The target is a START domain-containing protein from Alcanivoracaceae, and the sequence shown may be just one domain of it. The binding site combines a loop bearing an aromatic side chain, an adjoining strand, and a second loop leading into a helix.

Target sequence: MEASGTSKWLTAGLLAGSMMLAPLAHAAGWEPVKEGQGRTEVSTYEKAVDDSPVKAFRGVTEVKAPVLSVLAVMADAQACAEWLYQCQSLELRDNDQAYIRFKGIWPAKDRDALIQTETTQDRDGGAITLASHKVDGEPEHDGYVRVAALRDRFVLTPLEDGWTRIEFETFIDPGGNVSSVANVISDQAPKETLQGLRKLAGSDAYQGAKLDQALVRYPELKGMTLPESHQPE

Starting minibinder: MKKTKRDKIIDEIIELKKKEPDAEKTIDEFLKAYKKYLNFSPEEKEKFREKFFGLGDDLTETGKELKKLFDKLEKL

The predicted pose of the binder on its target:
């Protein structure tokens, strides 16, 4: 084992006399699936989730668009099917909730969830986190299987020169016969989601977006602060 | 020229592709595998059934139609 540098000579030899090599990094860490080239091509990662046949996935990209443009896309319920992987529709509800329907892959049924989103910002005009999870309270709907779990997290970091870094983590247990559908859940979810979000956030329809557009879905951002290069003109 | 009972059921399965545009790839895979299915071992037949019909109540209505047509093929 090349350990890699551990080691060598310093102290480990003395303490490791009776110890086994440390286990490799565990499933708690993200493993790369595809490394994107340059600032904008999406890099993707996966991570095993204890007691689930479904993995969590993560994607990272940067877009040349202010953070308000990215937020405006995410807050626009009518746009969901254009950017969020497999989104069929999104309906905003009271209390920071939304009802989302996802396309299934035939012959599996479509899926749905009621989700709650919490949003926060780092204090110095820094990253904005939008974290969503499934909640109870939506009645069952014919033709849909309610997901068993959903935890999504976007982190939007304003960068210099009007760029935004977008990190997206997603874990969805689709419910139903999970073992038969688990193999269609892959790093394509963050990849296609971030490609779509970058495309819309950079488009004319969302350039110049202002805070009030984000507040339609994310009212907790009313007091958010922006660095100068992200201020609306 | 005269179609067998099996050929008629296969024609109904092919017609599902017209009702479900997103189903074409899955139905084509099903039909291709079905040509070999009659010669599968019992274990291979069970893997085939699980692959195409293991969803159970998670099947769409047209997925259930495919399952009914397959059940008819099994009774021939």
């Amino acid at each position: 084992m090349e350990a890699s540098g551990t080691s060598k000579w310093l102290t480990a030899g003395l303490l490791a006399g009776s110890m086994m090599l440390a286990p490799l990094a565990h499933a708690a860490g993200w493993e790369p699936v595809k490394e994107g080239q340059g600032r904008t091509e999406v890099s993707t990662y996966e991570k095993a989730v204890d007691d689930s046949p479904v993995k969590a996935f993560r994607g990272v990209t940067e877009v040349k668009a202010p953070v308000l443009s990215v937020l405006a896309v995410m807050a626009d319920a009518q746009a969901c099917a254009e950017w969020l992987y497999q989104c069929q529709s999104l309906e905003l509800r009271d209390n920071d909730q939304a009802y989302i329907r996802f396309k299934g892959i035939w012959p599996a049924k479509d899926r749905d969830a009621l989700i709650q989103t919490e949003t926060t910002q780092d204090r110095d005009g820094g990253a904005i986190t939008l974290a969503s999870h499934k909640v109870d309270g939506e009645p069952e709907h014919d033709g849909y299987v309610r997901v068993a779990a959903l935890r999504d997290r976007f982190v939007l970091t304003p960068l210099e020169d009007g760029w935004t870094r977008i990190e997206f983590e997603t874990f969805i247990d689709p419910g139903g016969n999970v073992s038969s559908v688990a193999n269609v859940i892959s790093d394509q979810a963050p990849k296609e989601t971030l490609q779509g979000l970058r495309k819309l956030a950079g488009s004319d329809a969302y350039q110049g977006a202002k805070l009030d557009q984000a507040l339609v879905r994310y009212p907790e951002l009313k007091g958010m602060t922006l660095p100068e290069s992200h201020q609306p003109e | 020229m005269k179609k067998t009972k099996r050929d008629k059921i296969i024609d109904e399965i092919i017609e599902l592709k017209k009702k479900e545009p997103d189903a074409e790839k899955t139905i084509d895979e099903f039909l291709k595998a079905y040509k070999k299915y009659l010669n599968f071992s019992p274990e291979e037949k069970e893997k085939f059934r699980e692959k195409f019909f293991g969803l159970g109540d998670d099947l769409t209505e047209t997925g259930k139609e495919l399952k009914k047509l397959f059940d008819k093929l099994e009774k021939l």

All structures and binding outcomes here come from computation, not experiment. The binder has 76 residues, so higher numbers always belong to the target.

Initially, the binder's Glu20, Ala23, Thr26, Ile27 and Leu66 surround the target's Trp106. The binder loop from Gly54 to Thr60 runs along Pro107, Ala108 and Lys109 and reaches Arg111 and Asn177. Each mutant is made from, and compared with, the working design, meaning the best so far.

## Mutant 1: G54H

The binder's Gly54 hydrogen-bonds through its backbone to the target's Asn177. Histidine here is predicted to be neutral, and glycine stays. His54 only grazes Asn177 and Ser179, while the Leu55 backbone picks up a bond to Asn177, which may compensate.

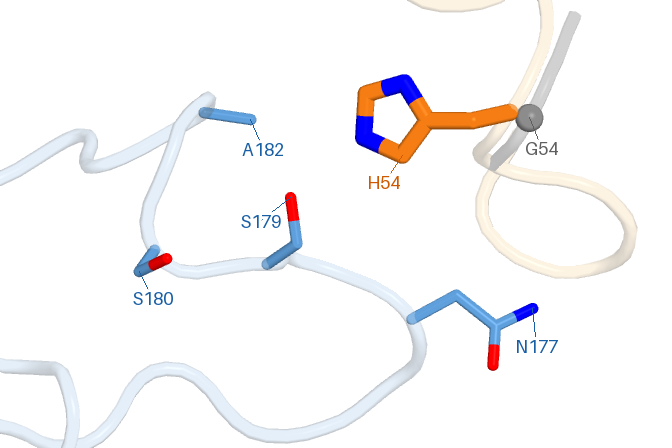
G54H near the target's Asn177 and Ser179, with the old side chain gray, the new one orange and target residues blue. Here and below, any dashes link polar atoms that lie close in one sampled model; the text counts only contacts that most of the models share.

## Mutant 2: T26Y

Thr26, in binder helix 2, rests against Trp106. The tyrosine mutant scores above the starting design and becomes the working design. Tyr26 reaches both Trp106 and Pro107, probably because a broad aromatic ring covers these two cyclic side chains better than threonine can.

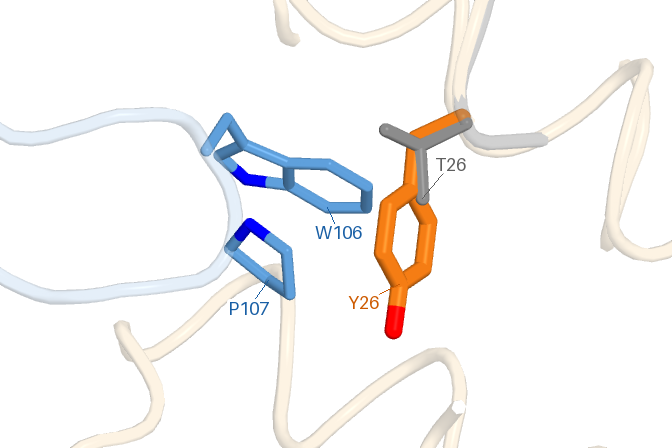
T26Y with the target's Trp106 and Pro107, the old binder overlaid on the new pose.

## Mutant 3: A23V, Y26I, K51Y

Ala23 touches Trp106, Tyr26 covers Trp106 and Pro107, and Lys51 in helix 3 has no lasting target contact. The calculation strongly disfavors this combination, which is dropped. No reliable binding mode emerges. Crowding at 23 and loss of the ring at 26 are both plausible causes, but the mutations cannot be separated.

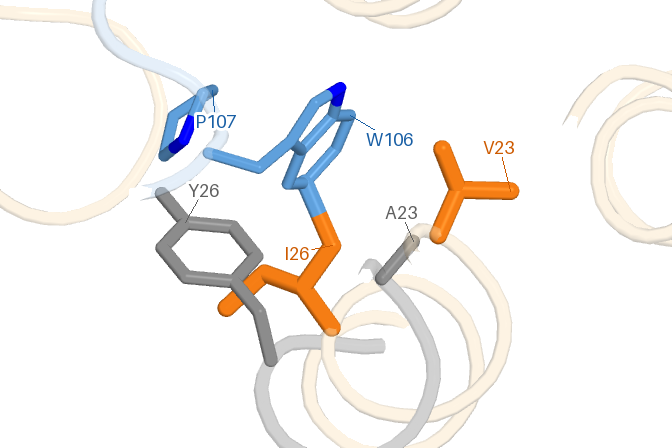
Y26I and A23V beside the target's Trp106 and Pro107.

## Mutant 4: L55F, D58E, T60V

Leu55 lies against Pro107, Ala108 and Ser180. Asp58 forms a salt bridge with Arg111 and hydrogen-bonds to the Lys109 and Asn177 backbones. Thr60 hydrogen-bonds to Trp106 and the Pro107 backbone and leans on Lys109.

The mutant scores below the working design and is set aside. Phe55 additionally reaches Val181, and Glu58 keeps the salt bridge while touching Val145 and Gly176. Val60, lacking a hydroxyl, loses the hydrogen bond to Trp106. That loss may outweigh the added packing, though no mutation is isolated.

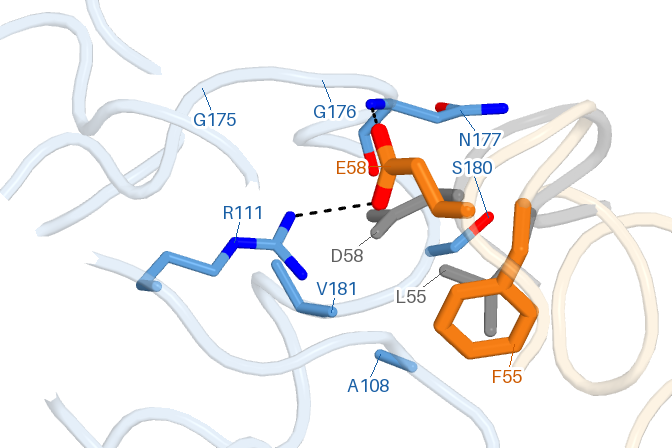
D58E and L55F among the target's Ala108, Arg111, Asn177, Ser180 and Val181.

## Mutant 5: G56L, L59Y, G63W

Gly56 has no persistent target contact, Leu59 sits on Pro107, and Gly63 in helix 4 brushes Trp106 and Pro107. Together these mutations are predicted to be highly deleterious, and none is kept. The complex cannot be modelled with confidence. Three larger side chains may overfill the space or distort the binder loop.

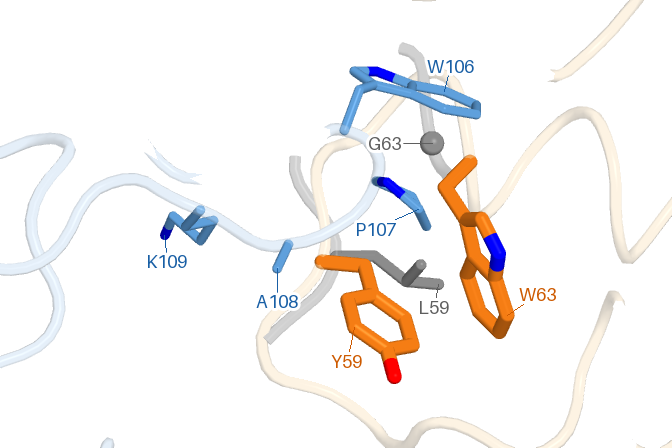
L59Y and G63W near target residues Trp106 through Lys109.

## Mutant 6: E20P

Glu20, in the loop before helix 2, flanks Trp106. Proline is disfavored by the calculation, so glutamate remains. Pro20 still touches Trp106, leaving the result unexplained by contacts; its rigid backbone may suit this loop poorly.

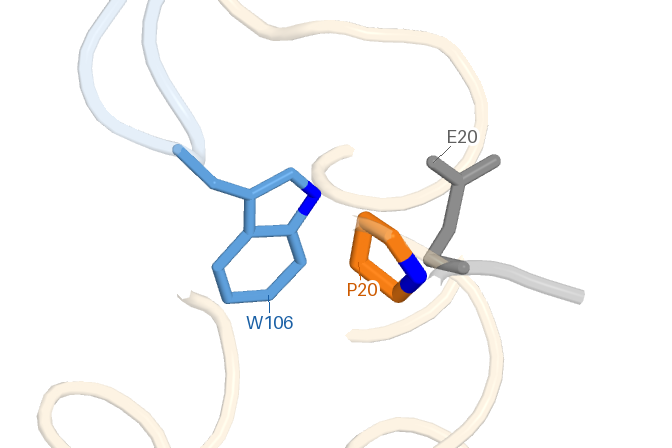
E20P next to the target's Trp106.

## Mutant 7: D58N

Asp58 pairs its charge with Arg111 and bonds to the Lys109 and Asn177 backbones. The asparagine mutant scores below the working design and is discarded. Asn58 retains the backbone pairing with Lys109 and touches Val145, but loses both the salt bridge and the Asn177 bond. Since the two side chains are similar in size, the negative charge probably matters.

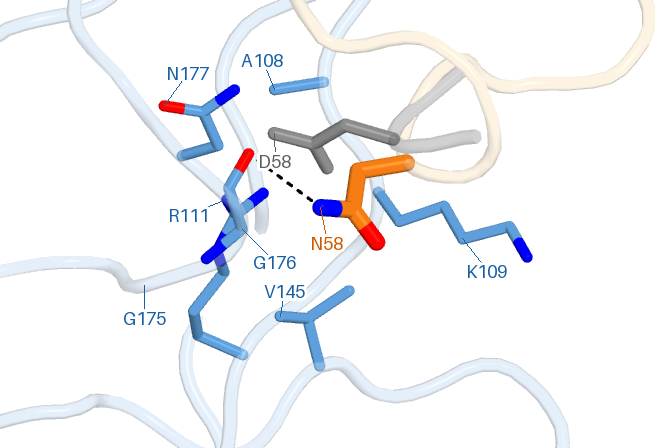
D58N with the target's Lys109, Arg111, Val145 and Asn177.

## Mutant 8: A23S

Ala23 sits against Trp106. With serine, the mutant scores about level with the working design, which is unchanged. Ser23 makes the same contact, suggesting that a small side chain fits here even with a hydroxyl.

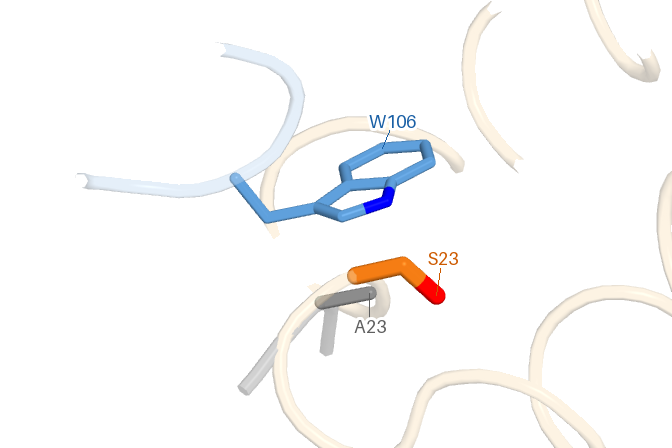
A23S against the target's Trp106.

## Mutant 9: K51R, L59V, L66M

Lys51 has no regular partner on the target, Leu59 contacts Pro107, and Leu66 only skims Trp106. The calculation favors this mutant, and all three mutations enter the working design.

Met66 now packs against Trp106, Val59 keeps the Pro107 contact, and Arg51 remains unengaged. Thr60 gains another hydrogen bond to the Pro107 backbone, and the binder's Lys64 no longer lies near the like-charged Lys109. Flexible methionine and compact valine may let the binder settle more closely, but credit belongs to the set.

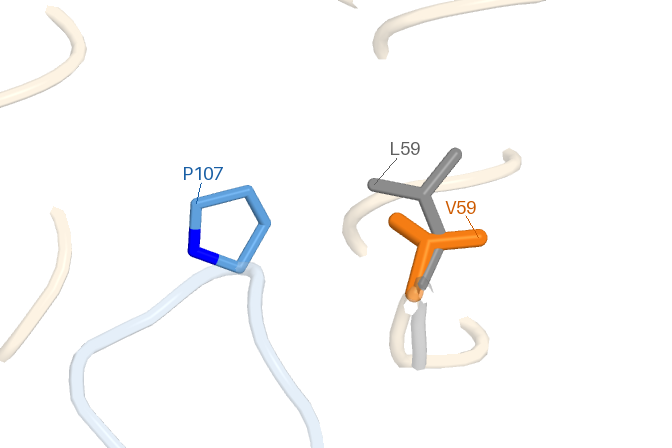
L59V beside the target's Pro107.

## Mutant 10: A23W

Ala23 again is the residue changed, at its contact with Trp106. Tryptophan scores far below the working design and is rejected. The model finds no dependable placement for the binder. Given that serine is tolerated, the likely problem is too much bulk in the space Trp106 occupies.

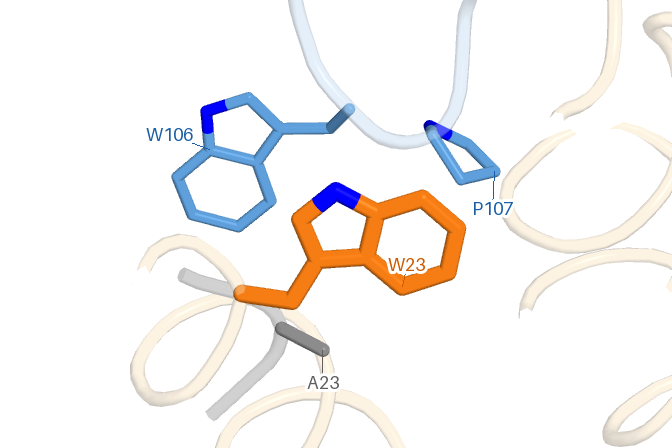
A23W near the target's Trp106 and Pro107.

## Mutant 11: E20I, Y26L, D58S

Glu20 borders Trp106, Tyr26 spans Trp106 and Pro107, and Asp58 links Lys109, Arg111 and Asn177. This trio is strongly disfavored by the calculation and is not carried forward. Its docking is uncertain, so new contacts cannot be read. Removing both the aromatic ring and the charge at 58 may weaken two parts of the interface at once.

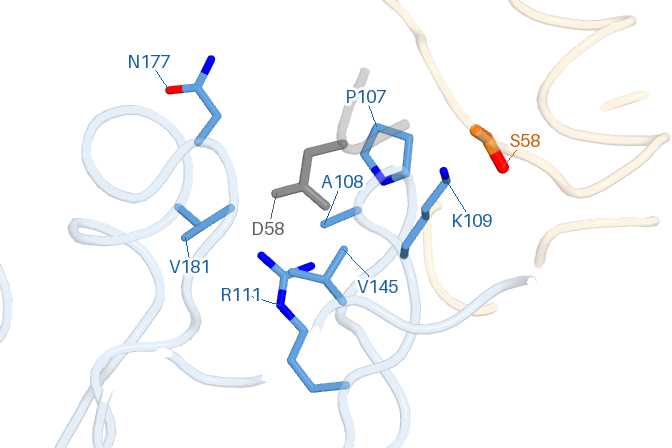
D58S near the target's Lys109, Arg111 and Asn177, the mutant overlaid on the earlier design's pose.

## Mutant 12: T60S

Thr60 hydrogen-bonds to Trp106 and Pro107 and rests on Lys109. The predicted effect of serine is neutral, and threonine is retained. Ser60 preserves all these contacts, with only small shifts around Asp58. The hydroxyl therefore seems more important than the methyl group, consistent with the bond lost by Val60 in mutant 4.

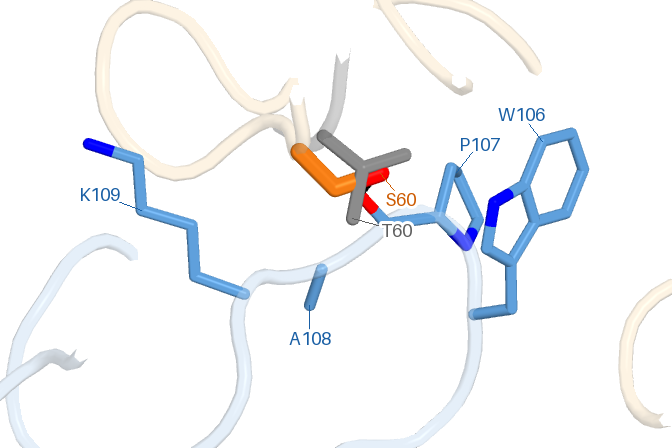
T60S alongside target residues Trp106 through Lys109.

## Mutant 13: Y26A, D58E, V59F

Tyr26 lies over Trp106 and Pro107, Asp58 engages Arg111 and nearby backbone, and Val59 touches Pro107. The mutant is predicted to be severely deleterious, leaving the working design as it is.

Ala26 reaches only Trp106. Glu58 maintains the salt bridge and Phe59 stays on Pro107, but Thr60 loses its extra bond to the Pro107 backbone. The missing tyrosine ring may combine with strain from two larger loop residues.

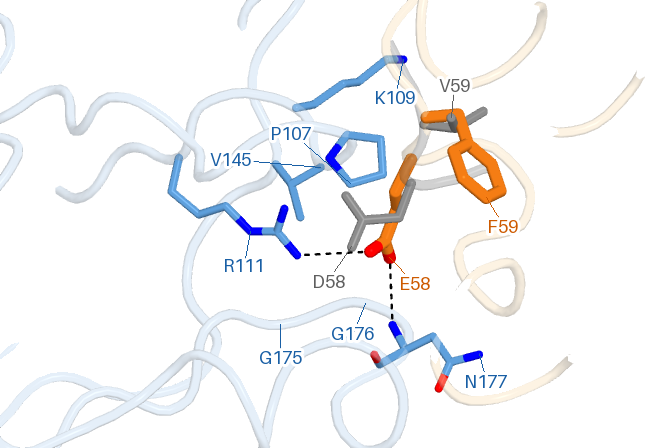
D58E and V59F with the target's Pro107, Lys109, Arg111 and Asn177.

## Mutant 14: F70L

Phe70, in helix 4, makes no consistent contact with the target. Leucine is predicted to be beneficial and joins the working design.

Leu70 does not engage the target either, but contacts shift elsewhere. The binder's Asp22 meets Trp106, and Arg51 touches Ala182 and bonds through its backbone to Ser179. Leu55 leaves Ala108, while Asp57 and Asp58 each give up a hydrogen bond to Lys109. The effect is presumably indirect, perhaps through repacking of the binder's helices.

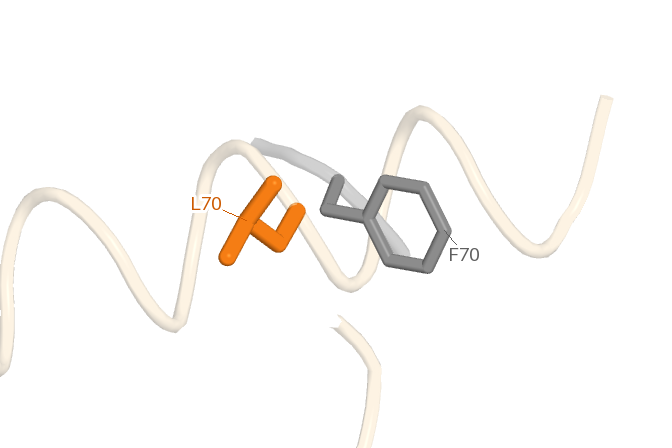
F70L, with the old binder overlaid on the new pose and no target residue close enough to show.

## Mutant 15: Y26K

Tyr26 packs against Trp106 and Pro107. The lysine mutant scores far below the working design, so tyrosine stays. Lys26 touches Ile105 instead, and the recently gained contacts of Asp22 and Arg51 disappear. A flexible, charged chain is probably a poor substitute for a flat ring on this largely nonpolar patch.

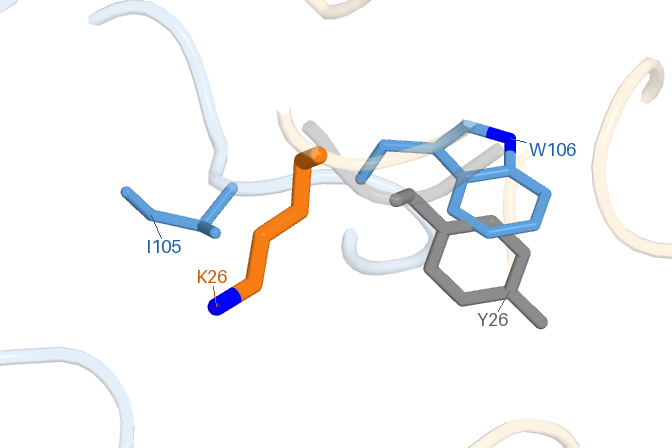
Y26K with the target's Ile105 and Trp106, the old binder overlaid on the new pose.

## Mutant 16: D58S

Asp58 now holds Arg111 by a salt bridge and a backbone hydrogen bond, touches Gly176, and bonds to Lys109, Asn177 and Ser180. Serine is disfavored by the calculation and is not adopted. Ser58 keeps only the backbone pairing with Lys109, and Arg51 loses Ser179 and Ala182. As with asparagine, an uncharged side chain apparently cannot sustain this network.

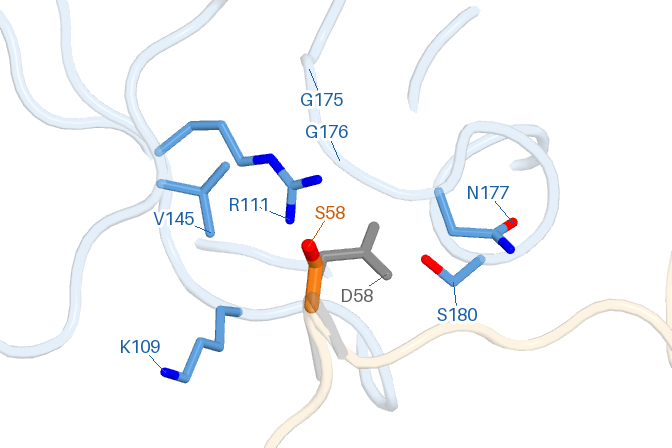
D58S among the target's Lys109, Arg111, Gly176, Asn177 and Ser180.

## The resulting design and what the target wants

The best design overall is mutant 14, carrying T26Y, K51R, L59V, L66M and F70L. It scores far above the starting design, with a confidently predicted interface.

Final sequence: MKKTKRDKIIDEIIELKKKEPDAEKYIDEFLKAYKKYLNFSPEEKEKFRERFFGLGDDVTETGKEMKKLLDKLEKL

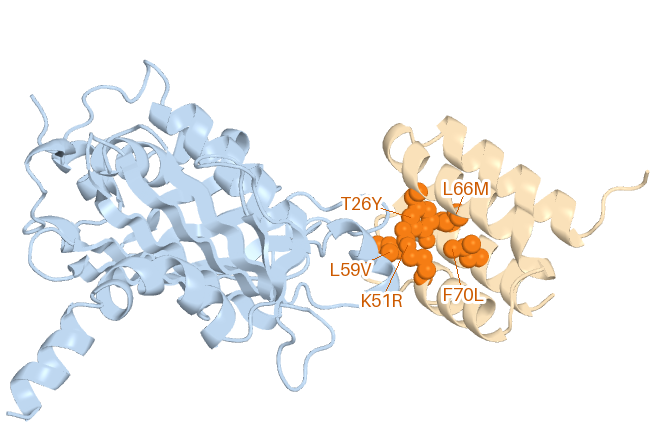
The whole final complex, target pale blue and binder pale orange, with side chains that differ from the start as orange spheres.

The predictions favor a close-fitting pocket around the target's Trp106, lined by the binder's Glu20, Asp22, Ala23, Tyr26, Ile27 and Met66, with hydrogen bonds from Thr60 and Thr62. Position 26 does best with tyrosine, which also covers Pro107. Position 23 suits a small residue, alanine or serine, and position 60 a hydroxyl, from threonine or serine.

Along the binder loop, they favor aspartate at 58, facing Arg111, and backbone pairing with Pro107 and Lys109. Leu55 and Val59 supply nonpolar packing on Pro107. Arg51 reaches the target helix at Ser179, Ala182 and Asn183, and leucine at 70 appears to help from outside the interface.

The calculations argue against tryptophan at 23, lysine at 26, proline at 20 and uncharged residues at 58. Glutamate at 58, aliphatic residues at 26 and aromatics at 59 occur only in disfavored combinations, so their individual effects remain uncertain.